Side-chain substitutions in a minibinder against an R3H domain-containing protein

A surface that mixes hydrocarbon with charge poses a double problem: a binder must cover the nonpolar groups closely while leaving the charged ones access to water or to a suitable partner. The R3H domain-containing protein from Candidatus Roizmanbacteria presented such a site, with leucine, isoleucine, valine and phenylalanine lying among lysine, arginine and glutamate, mostly on helices.

Target sequence, possibly one domain of the protein: MEKKQVVQAETEALLKKIVLQYTLEVIEDQGAFQIIVKTEEAPTLIGRHGETVRSFQKILEVVLFQLFKEPVRILINVNDYREKQTERLNEMAREYAQKTLDSKTAGYINDLSSYERRIIHQLITTEYPDLTSYSVGEGRDRQLVVDLKENAPPTTTQE

Starting minibinder, 63 residues: SLEEIFDKIYEENKGSLKELFRILFPDASEEEQEKFLEEIREYYKEHGDFDTAEDAEEALEEM

Structure prediction before any mutation:
């Protein structure tokens, strides 16, 4: 079986255990595979903060590694979730960044996954050279702090 | 370090991985589950950032 056909078959074998109805398209591009899922059961497949679809991707990548004895890069997207999530996170990052610039005080963002904090941090670093961000707290209480670099020199403890 | 970052991210997501694994592989023993979870950990330590969809997209563009 061609590698693309195996990727599709393995994806469907697992996907059937999560959702009842879906469409699946596998697009090979330069040795990697985009796996496009459309379903009315998207919340079930995506999970809270995208946890389910990210876990699904991790499990599938290891299954494919065991089959092919080499890494098989895949990217799973459910109902354009990746694009929608990125848009929401970028908008949130810009809103907190602008609020911090206007107020000159730190902003605190709650209820983010580690992935979501990284996306926001990356945008802050790239688009807001006068700002910094870092995480405080642990577990579910972990917050992302957005603050001015000038207000948060290495000795600043308030963020 | 990247190792400390990976270990922290893995622990934060381990519950979700266990739950989904049981759904996907209901006949797997607890021992088989733990071995697979360790394989996930080792895979991402060697081949990629455990929690970043953007890293996967960047790798595609570099190929």
């Amino acid at each position: 079986m061609e590698k693309k056909q195996v990727v599709q078959a393995e994806t469907e074998a697992l996907l059937k255990k999560i959702v009842l109805q879906y469409t699946l398209e596998v697009i090979e591009d330069q040795g990697a595979f985009q796996i496009i899922v459309k379903t009315e059961e998207a919340p079930t497949l995506i999970g809270r903060h995208g946890e389910t679809v990210r876990s699904f991707q991790k499990i599938l990548e290891v299954v494919l590694f065991q089959l092919f004895k080499e890494p098989v890069r895949i990217l799973i997207n459910v109902n354009d979730y990746r694009e929608k999530q990125t848009e929401r996170l970028n908008e949130m990052a810009r809103e907190y960044a602008q609020k911090t610039l206007d107020s000159k005080t730190a902003g605190y963002i709650n209820d983010l996954s580690s992935y979501e904090r990284r996306i926001i941090h990356q945008l802050i670093t790239t688009e807001y050279p006068d700002l910094t961000s870092y995480s405080v707290g642990e577990g579910r209480d972990r917050q992302l702090v957005v603050d001015l670099k000038e207000n948060a020199p290495p000795t600043t403890t308030q963020e | 370090s990247l190792e400390e970052i990976f270990d922290k991210i893995y622990e934060e997501n381990k519950g979700s991985l266990k739950e989904l694994f049981r759904i996907l592989f209901p006949d797997a023993s607890e021992e088989e589950q733990e071995k697979f979870l360790e394989e996930i950990r080792e895979y991402y330590k060697e081949h990629g950032d455990f929690d970043t969809a953007e890293d996967a997209e960047e790798a595609l563009e570099e190929m």

All structures and binding outcomes here were computed, and no affinity measurement supports them. In the starting model, the binder's first helix lay against target L14, I18, S55, F56 and I59, and its second against target I59, V62, V63 and F65. Each step mutated the binder and compared the variant with the baseline, the best design up to that point.

Step 1. Under F36V, A53V and M63R, predicted affinity for the target fell sharply. Binder F36, in the second helix, had covered target I59, V62 and V63; valine kept no lasting contact, and the binder shifted. Positions 53 and 63, both in loops, held no stable contact before or after. Loss of the ring was therefore the likeliest cause, although it was not tested alone.

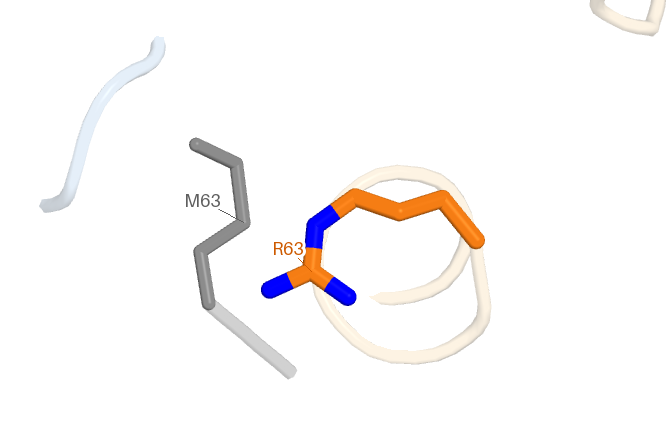
M63R with the old binder laid onto the new pose and no target residue near enough to draw; close-ups show old side chains in gray, new ones in orange and target residues in blue. Throughout, dashed lines are the polar contacts of just the one model drawn; the description keeps to bonds found in a majority of the models.

Step 2. The E12A, L24A variant was examined next, and predicted binding showed a large loss against the baseline. No reliable complex could be modelled. Binder L24, in the first helix, had nestled among target L14, I18, F56 and I59, its backbone hydrogen-bonded to target K17, whereas binder E12 had no regular partner. Alanine probably left that nonpolar pocket underfilled.

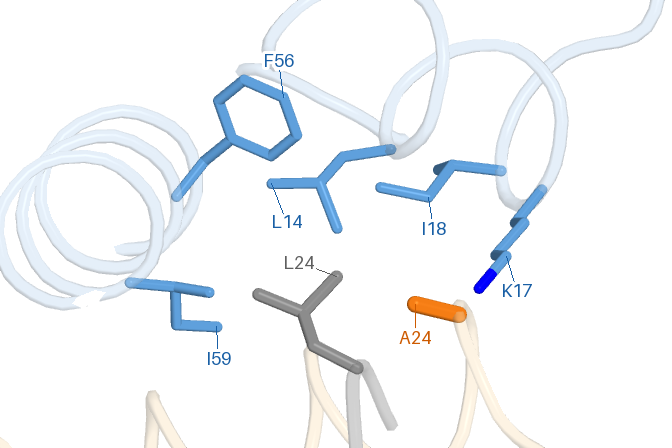
L24A beside target L14, K17, I18, F56 and I59.

Step 3. Modelled binding by the F25I, I40F variant trailed the baseline badly, and its placement was uncertain. Binder F25, in the loop after the first helix, had rested on target L14, and binder I40, in the second helix, on target V62. Both replacements were hydrophobic, which suggested that shape mattered at one or both positions.

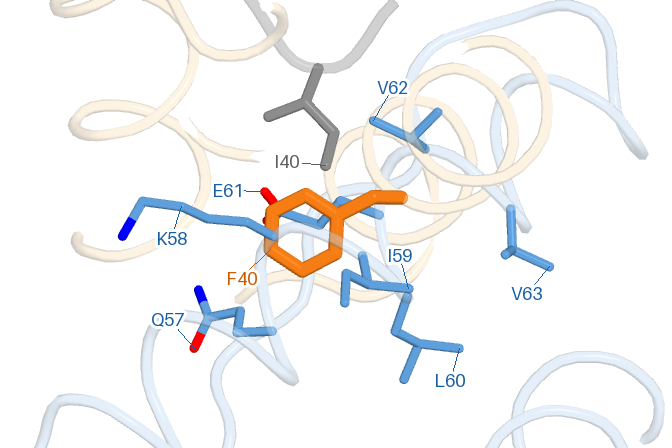
I40F laid onto the earlier pose, beside target residues Q57 through V63.

Step 4. The pair L17V and A56L was predicted to be roughly affinity-neutral. Binder L17, in the first helix, had touched target S55, K58 and I59. In a shifted pose, valine gave up the lysine but kept the others and formed a backbone hydrogen bond to the serine. Position 56, in the third helix, stayed clear of the target. A shorter side chain appeared tolerable at 17, and the baseline was retained.

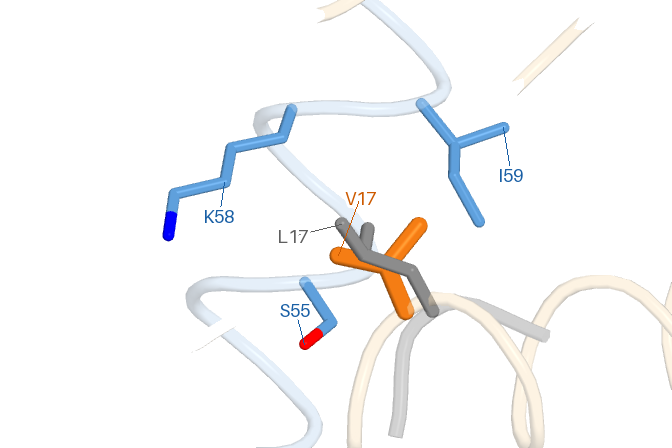
L17V beside target S55, K58 and I59.

Step 5. Following F36G and F50E, the modelled complex was much less stable. Glycine lost the contacts with target I59, V62 and V63, and loop position 50 had no stable partner in either form. The binder moved, bringing its F25 against target I59 without rescuing the result. Glycine both removes packing surface and tends to weaken helices, making it the stronger suspect.

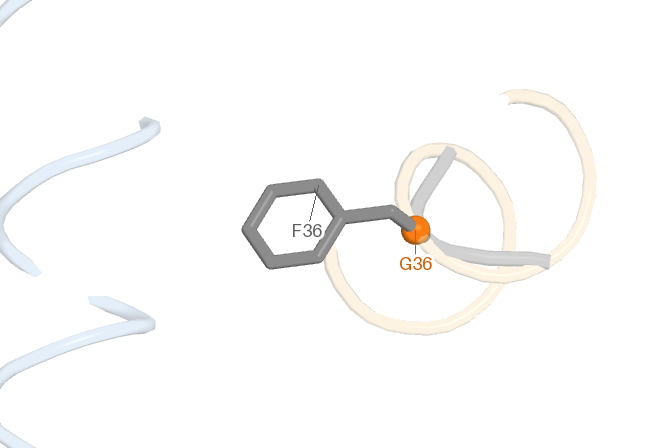
F36G with the old binder laid onto the new pose and no target residue within drawing range.

Step 6. With F25Y and F36H, computed affinity dropped steeply. Binder Y25 only grazed target L14, I59 and V63, while H36 kept none of the phenylalanine's contacts. The pose changed, and binder L24 parted from target F56. Both mutations preserved a ring but added polarity, which plausibly suited this hydrocarbon patch poorly.

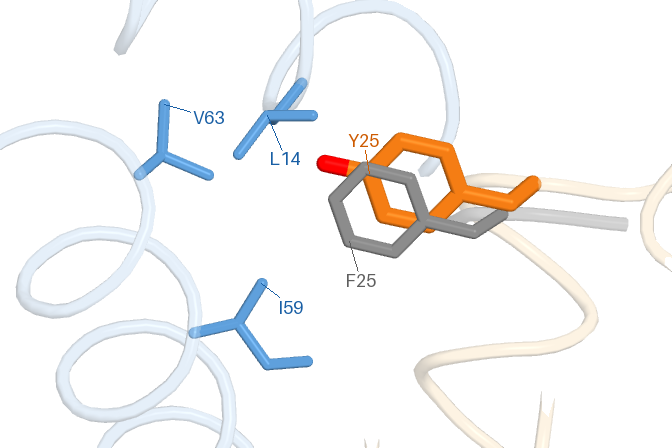
F25Y beside target L14, I59 and V63.

Step 7. For Y43F, the binding prediction was near parity with the baseline. Binder Y43, in the second helix, had lain against target V62, F65 and P71; phenylalanine kept these and also touched target E61. The hydroxyl thus seemed dispensable, but removing it brought no advantage, and tyrosine stayed.

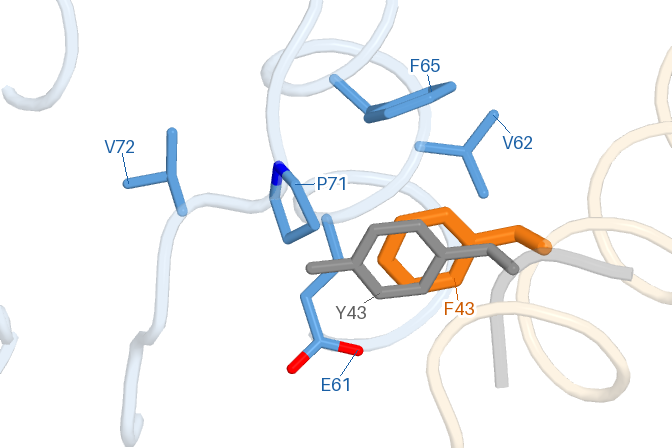
Y43F beside target E61, V62, F65, P71 and V72.

Step 8. Predicted binding by the L17H, D51E, E62Q variant surpassed that of the baseline. Binder H17 gave up target I59 but stayed against target S55 and K58, hydrogen-bonding to the serine through both side chain and backbone. At loop position 51, aspartate had formed a salt bridge with target R54; the longer glutamate paired with target R82 and lay against target Y115. Binder Q62, in the third helix, remained unengaged. Binder S16 gained hydrogen bonds to target S55 and the backbone of target E51, and binder Y43 reached target E61. Better polar pairing may have explained the gain, though no mutation was isolated. All three entered the baseline.

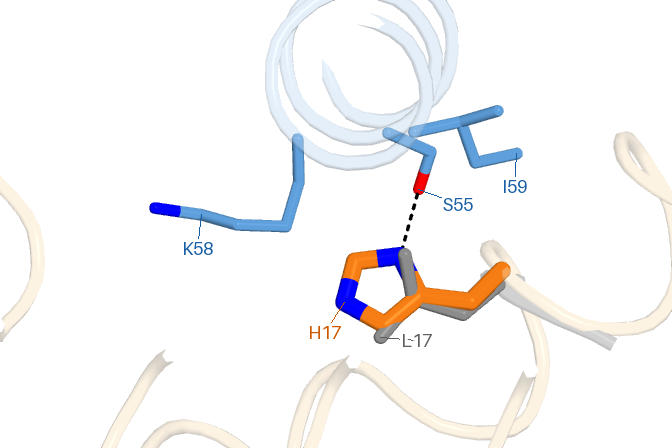
L17H beside target S55, K58 and I59.

Step 9. The combination of F25M and T52I was predicted to reduce affinity greatly. Methionine lost target L14 and merely brushed target V63, while isoleucine at loop position 52 gained a contact with target K58. A flexible chain may have been a poor substitute for the flat ring, although T52I could also have contributed.

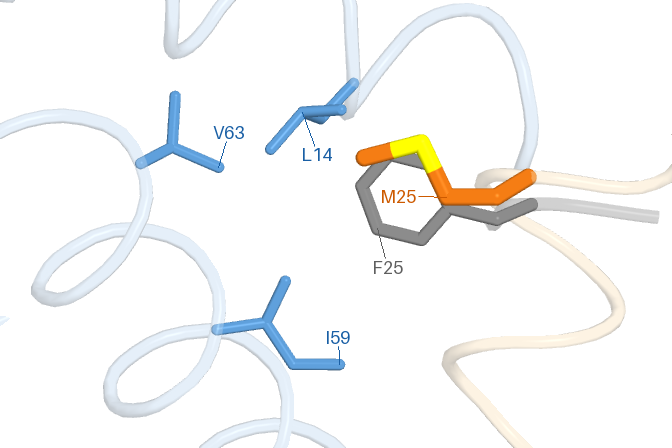
F25M beside target L14, I59 and V63.

Step 10. After H47M, the complex was computed to be about equally stable. Binder H47, late in the second helix, had touched target F65 and P71. Methionine retained only the proline, and binder I40 lost its contact with target V62. This edge of the interface appeared forgiving, and the baseline stood.

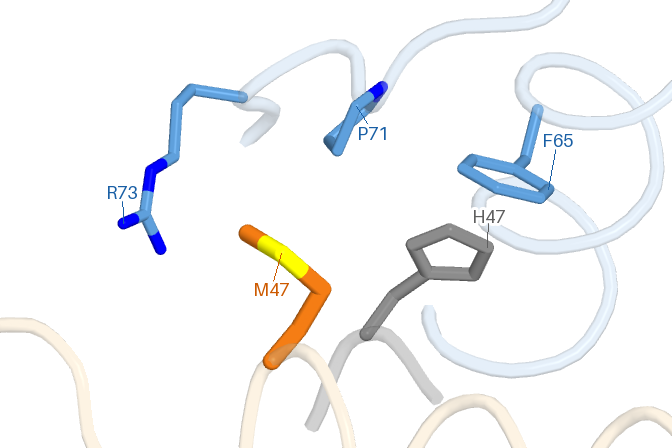
H47M beside target F65, P71 and R73.

Step 11. Under E39Y and D55Y, expected affinity went far down, and no dependable binding geometry emerged. Binder E39, in the second helix, had hydrogen-bonded to target Q66; loop residue D55 had no lasting contact. Either bulky ring might have crowded the interface, but the contacts did not establish a cause.

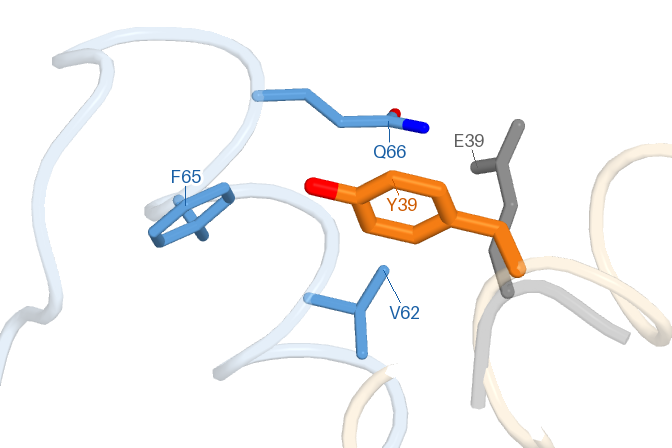
E39Y beside target V62, F65 and Q66.

Step 12. When I40A was examined, the predicted result was a heavy loss relative to the baseline. Isoleucine had pressed against target K58 and V62, whereas alanine scarcely reached the valine. The binder shifted, and its S16 lost the hydrogen bond to the backbone of target E51. This lone mutation suggested that the bulk of I40 helped seat the whole binder.

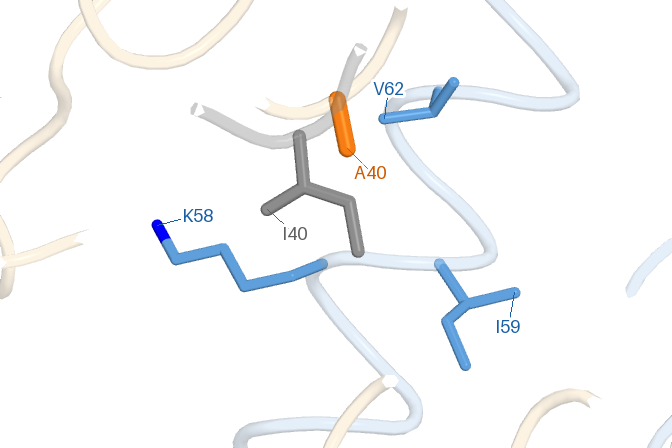
I40A beside target K58, I59 and V62.

Step 13. Computed binding by the F36L, I40V, E51I variant fell well behind the baseline, with no trustworthy placement. The mutations trimmed the binder side chains covering target K58, I59, V62 and V63, and removed the carboxylate paired with target R82. Any of these changes could have been responsible.

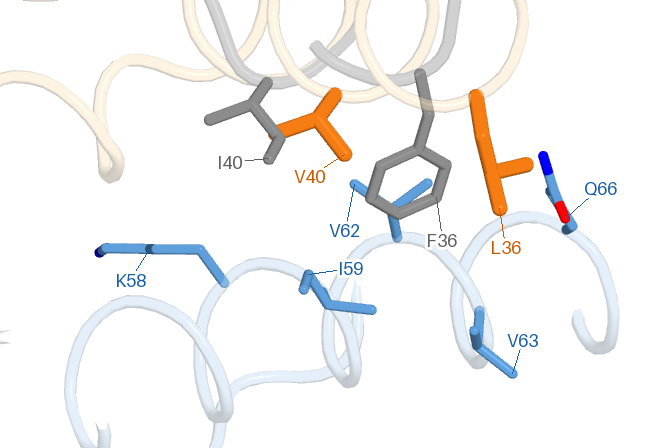
F36L and I40V beside target K58, I59, V62, V63 and Q66.

Step 14. Together, Y43L and F50E were predicted to leave affinity essentially unchanged. Leucine kept target E61 and V62 but lost F65. Binder F50 had by then come to rest on target R73, a contact that glutamate gave up, while binder E39 settled against target V62. Neither ring appeared essential, which further implicated F36G in step 5. The variant was not adopted.

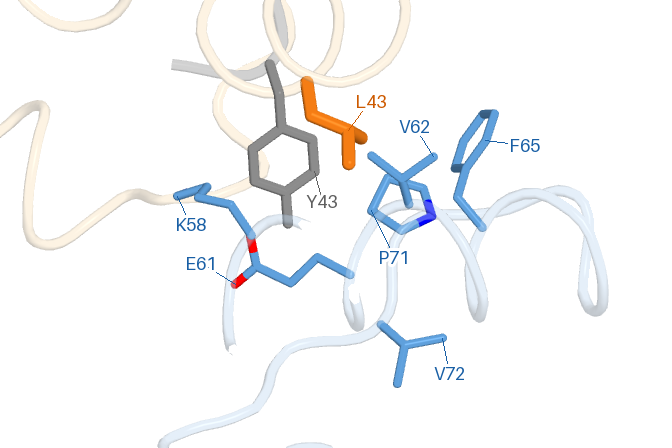
Y43L beside target K58, E61, V62, F65, P71 and V72.

Step 15. Following M63I, the modelled complex was about as stable as before. The binder's terminal methionine had held no consistent contact. In a shifted pose, isoleucine lay against target R117, R118 and H121, with a backbone hydrogen bond to target S135. These added contacts yielded no clear predicted benefit, so methionine remained.

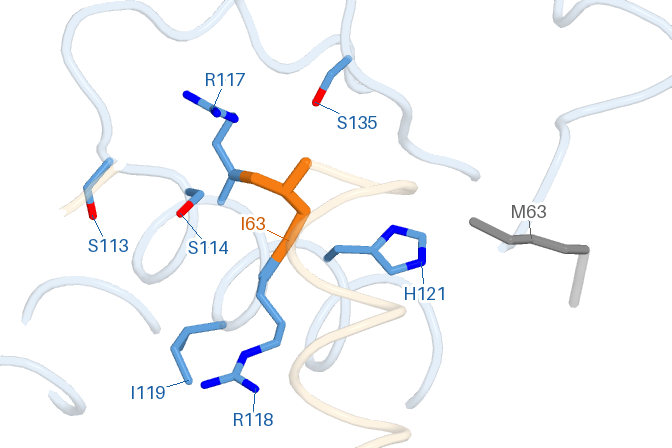
M63I with the old binder laid onto the new pose, near target S114, R117, R118, H121 and S135.

Step 16. Under L20S, predicted affinity held roughly steady. Binder L20, in the first helix, had contacted target I18, T52, S55, F56 and I59; serine only skimmed the threonine, serine and isoleucine among them. The contacts did not explain this tolerance, a caution against equating extensive packing with importance. Leucine was kept.

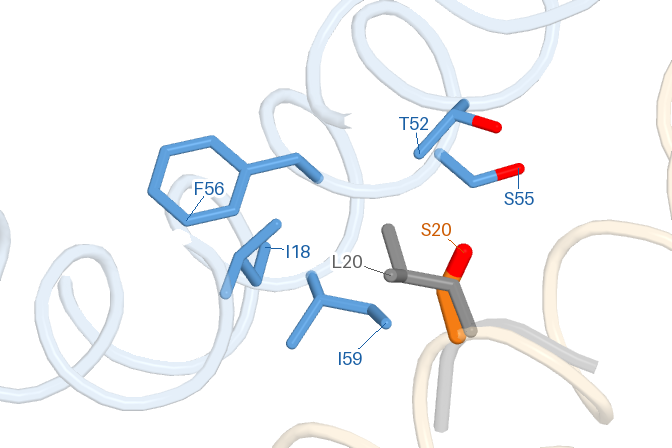
L20S beside target I18, T52, S55, F56 and I59.

Step 17. For the F36I, Y43W variant, the binding calculation gave a large loss. Binder I36 left target I59, V62 and V63 and only lightly met target Q66. Binder W43 hydrogen-bonded to target E61 and touched target F65 and P71, but lost V62. Binder S16 also lost its bond to the backbone of target E51. Earlier results pointed toward position 36, although tryptophan's bulk could not be excluded.

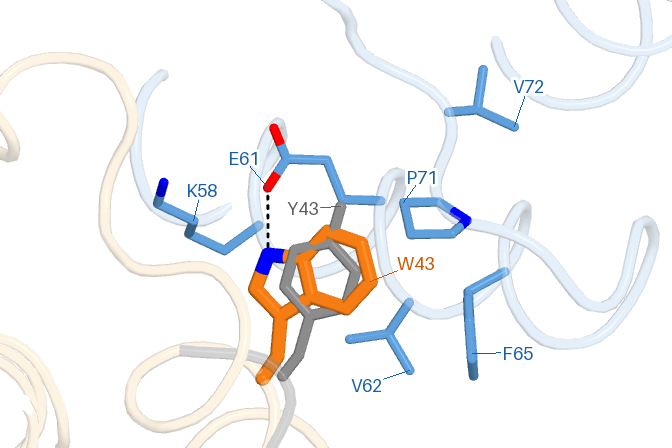
Y43W beside target K58, E61, V62, F65, P71 and V72.

Step 18. Modelled binding by the E39A, D55S variant exceeded that of the baseline. Alanine surrendered the hydrogen bond to target Q66, only grazing it and target V62, while binder S55 came into faint contact with target R118. These contacts did not account for the gain. Set beside step 11, it suggested that small side chains suited one or both positions. Both mutations were carried forward.

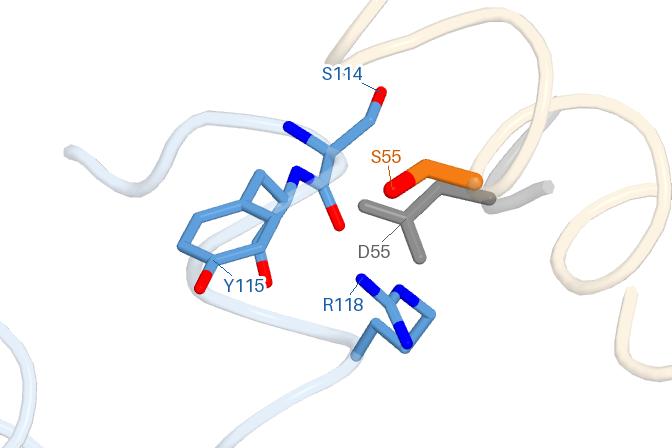
D55S with the old binder laid onto the new pose, near target S114, Y115 and R118.

Step 19. Q62Y was predicted to enhance affinity. Glutamine had made no lasting contact, whereas tyrosine lay against target R117, R118 and H121, and its backbone hydrogen-bonded to target R117 and S135. Aromatic rings pack well against the flat groups of arginine and histidine, which probably helped here. Binder E12 gained a hydrogen bond to the backbone of target S114, the backbone of binder F50 one to target R118, and binder E51 one to target Q57, while binder I40 lost target K58. This variant became the baseline.

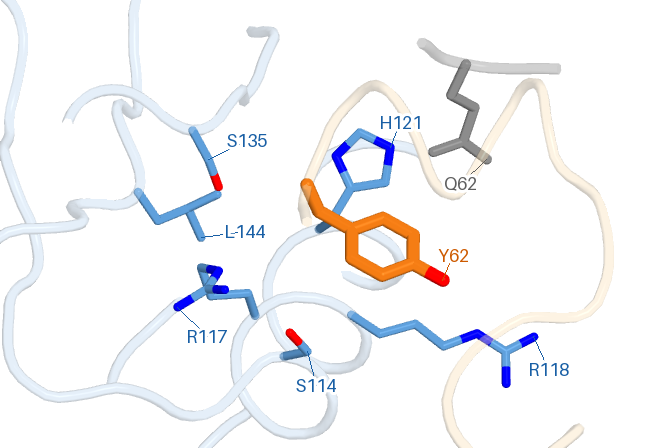
Q62Y with the old binder laid onto the new pose, near target S114, R117, R118, H121, S135 and L144.

The design from step 19 was the best overall, carrying L17H, E39A, D51E, D55S and E62Y relative to the start. Its interface was modelled with confidence, and it was predicted to bind far better than the starting minibinder.

Final sequence: SLEEIFDKIYEENKGSHKELFRILFPDASEEEQEKFLEAIREYYKEHGDFETAESAEEALEYM

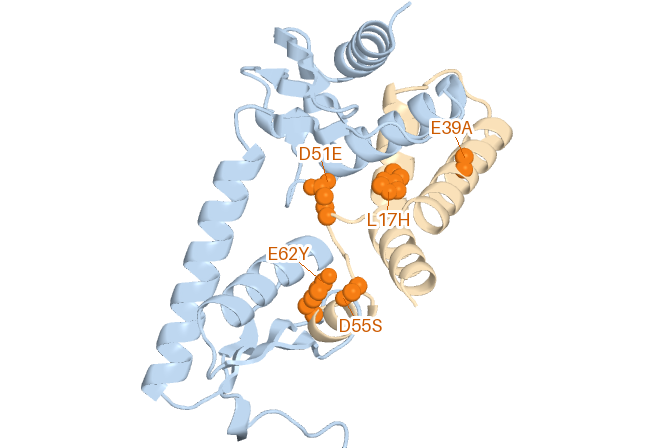
The final complex, with the target in pale blue, the binder in pale orange and side chains that differ from the start as orange spheres.

The predictions favored a closely fitted nonpolar core over target L14, I18, F56, I59, V62 and V63, supplied by leucine at binder position 24, phenylalanine at 25 and 36, and isoleucine at 40. Every variant that altered one of these fared much worse, though only position 40 was tested alone. Binder positions 20, 43 and 47 were more permissive, accepting serine, phenylalanine or leucine, and methionine, respectively.

Around that core, the predictions favored polar partners: binder S16 and H17 at target S55, and a glutamate at binder position 51 reaching target R82. They also favored small residues at binder positions 39 and 55, tested as a pair, and tyrosine at 62 against target R117, R118 and H121. The changes to avoid, by these calculations, were shrinking, reshaping or adding polarity to the core side chains, and placing bulky rings at 39 and 55 together.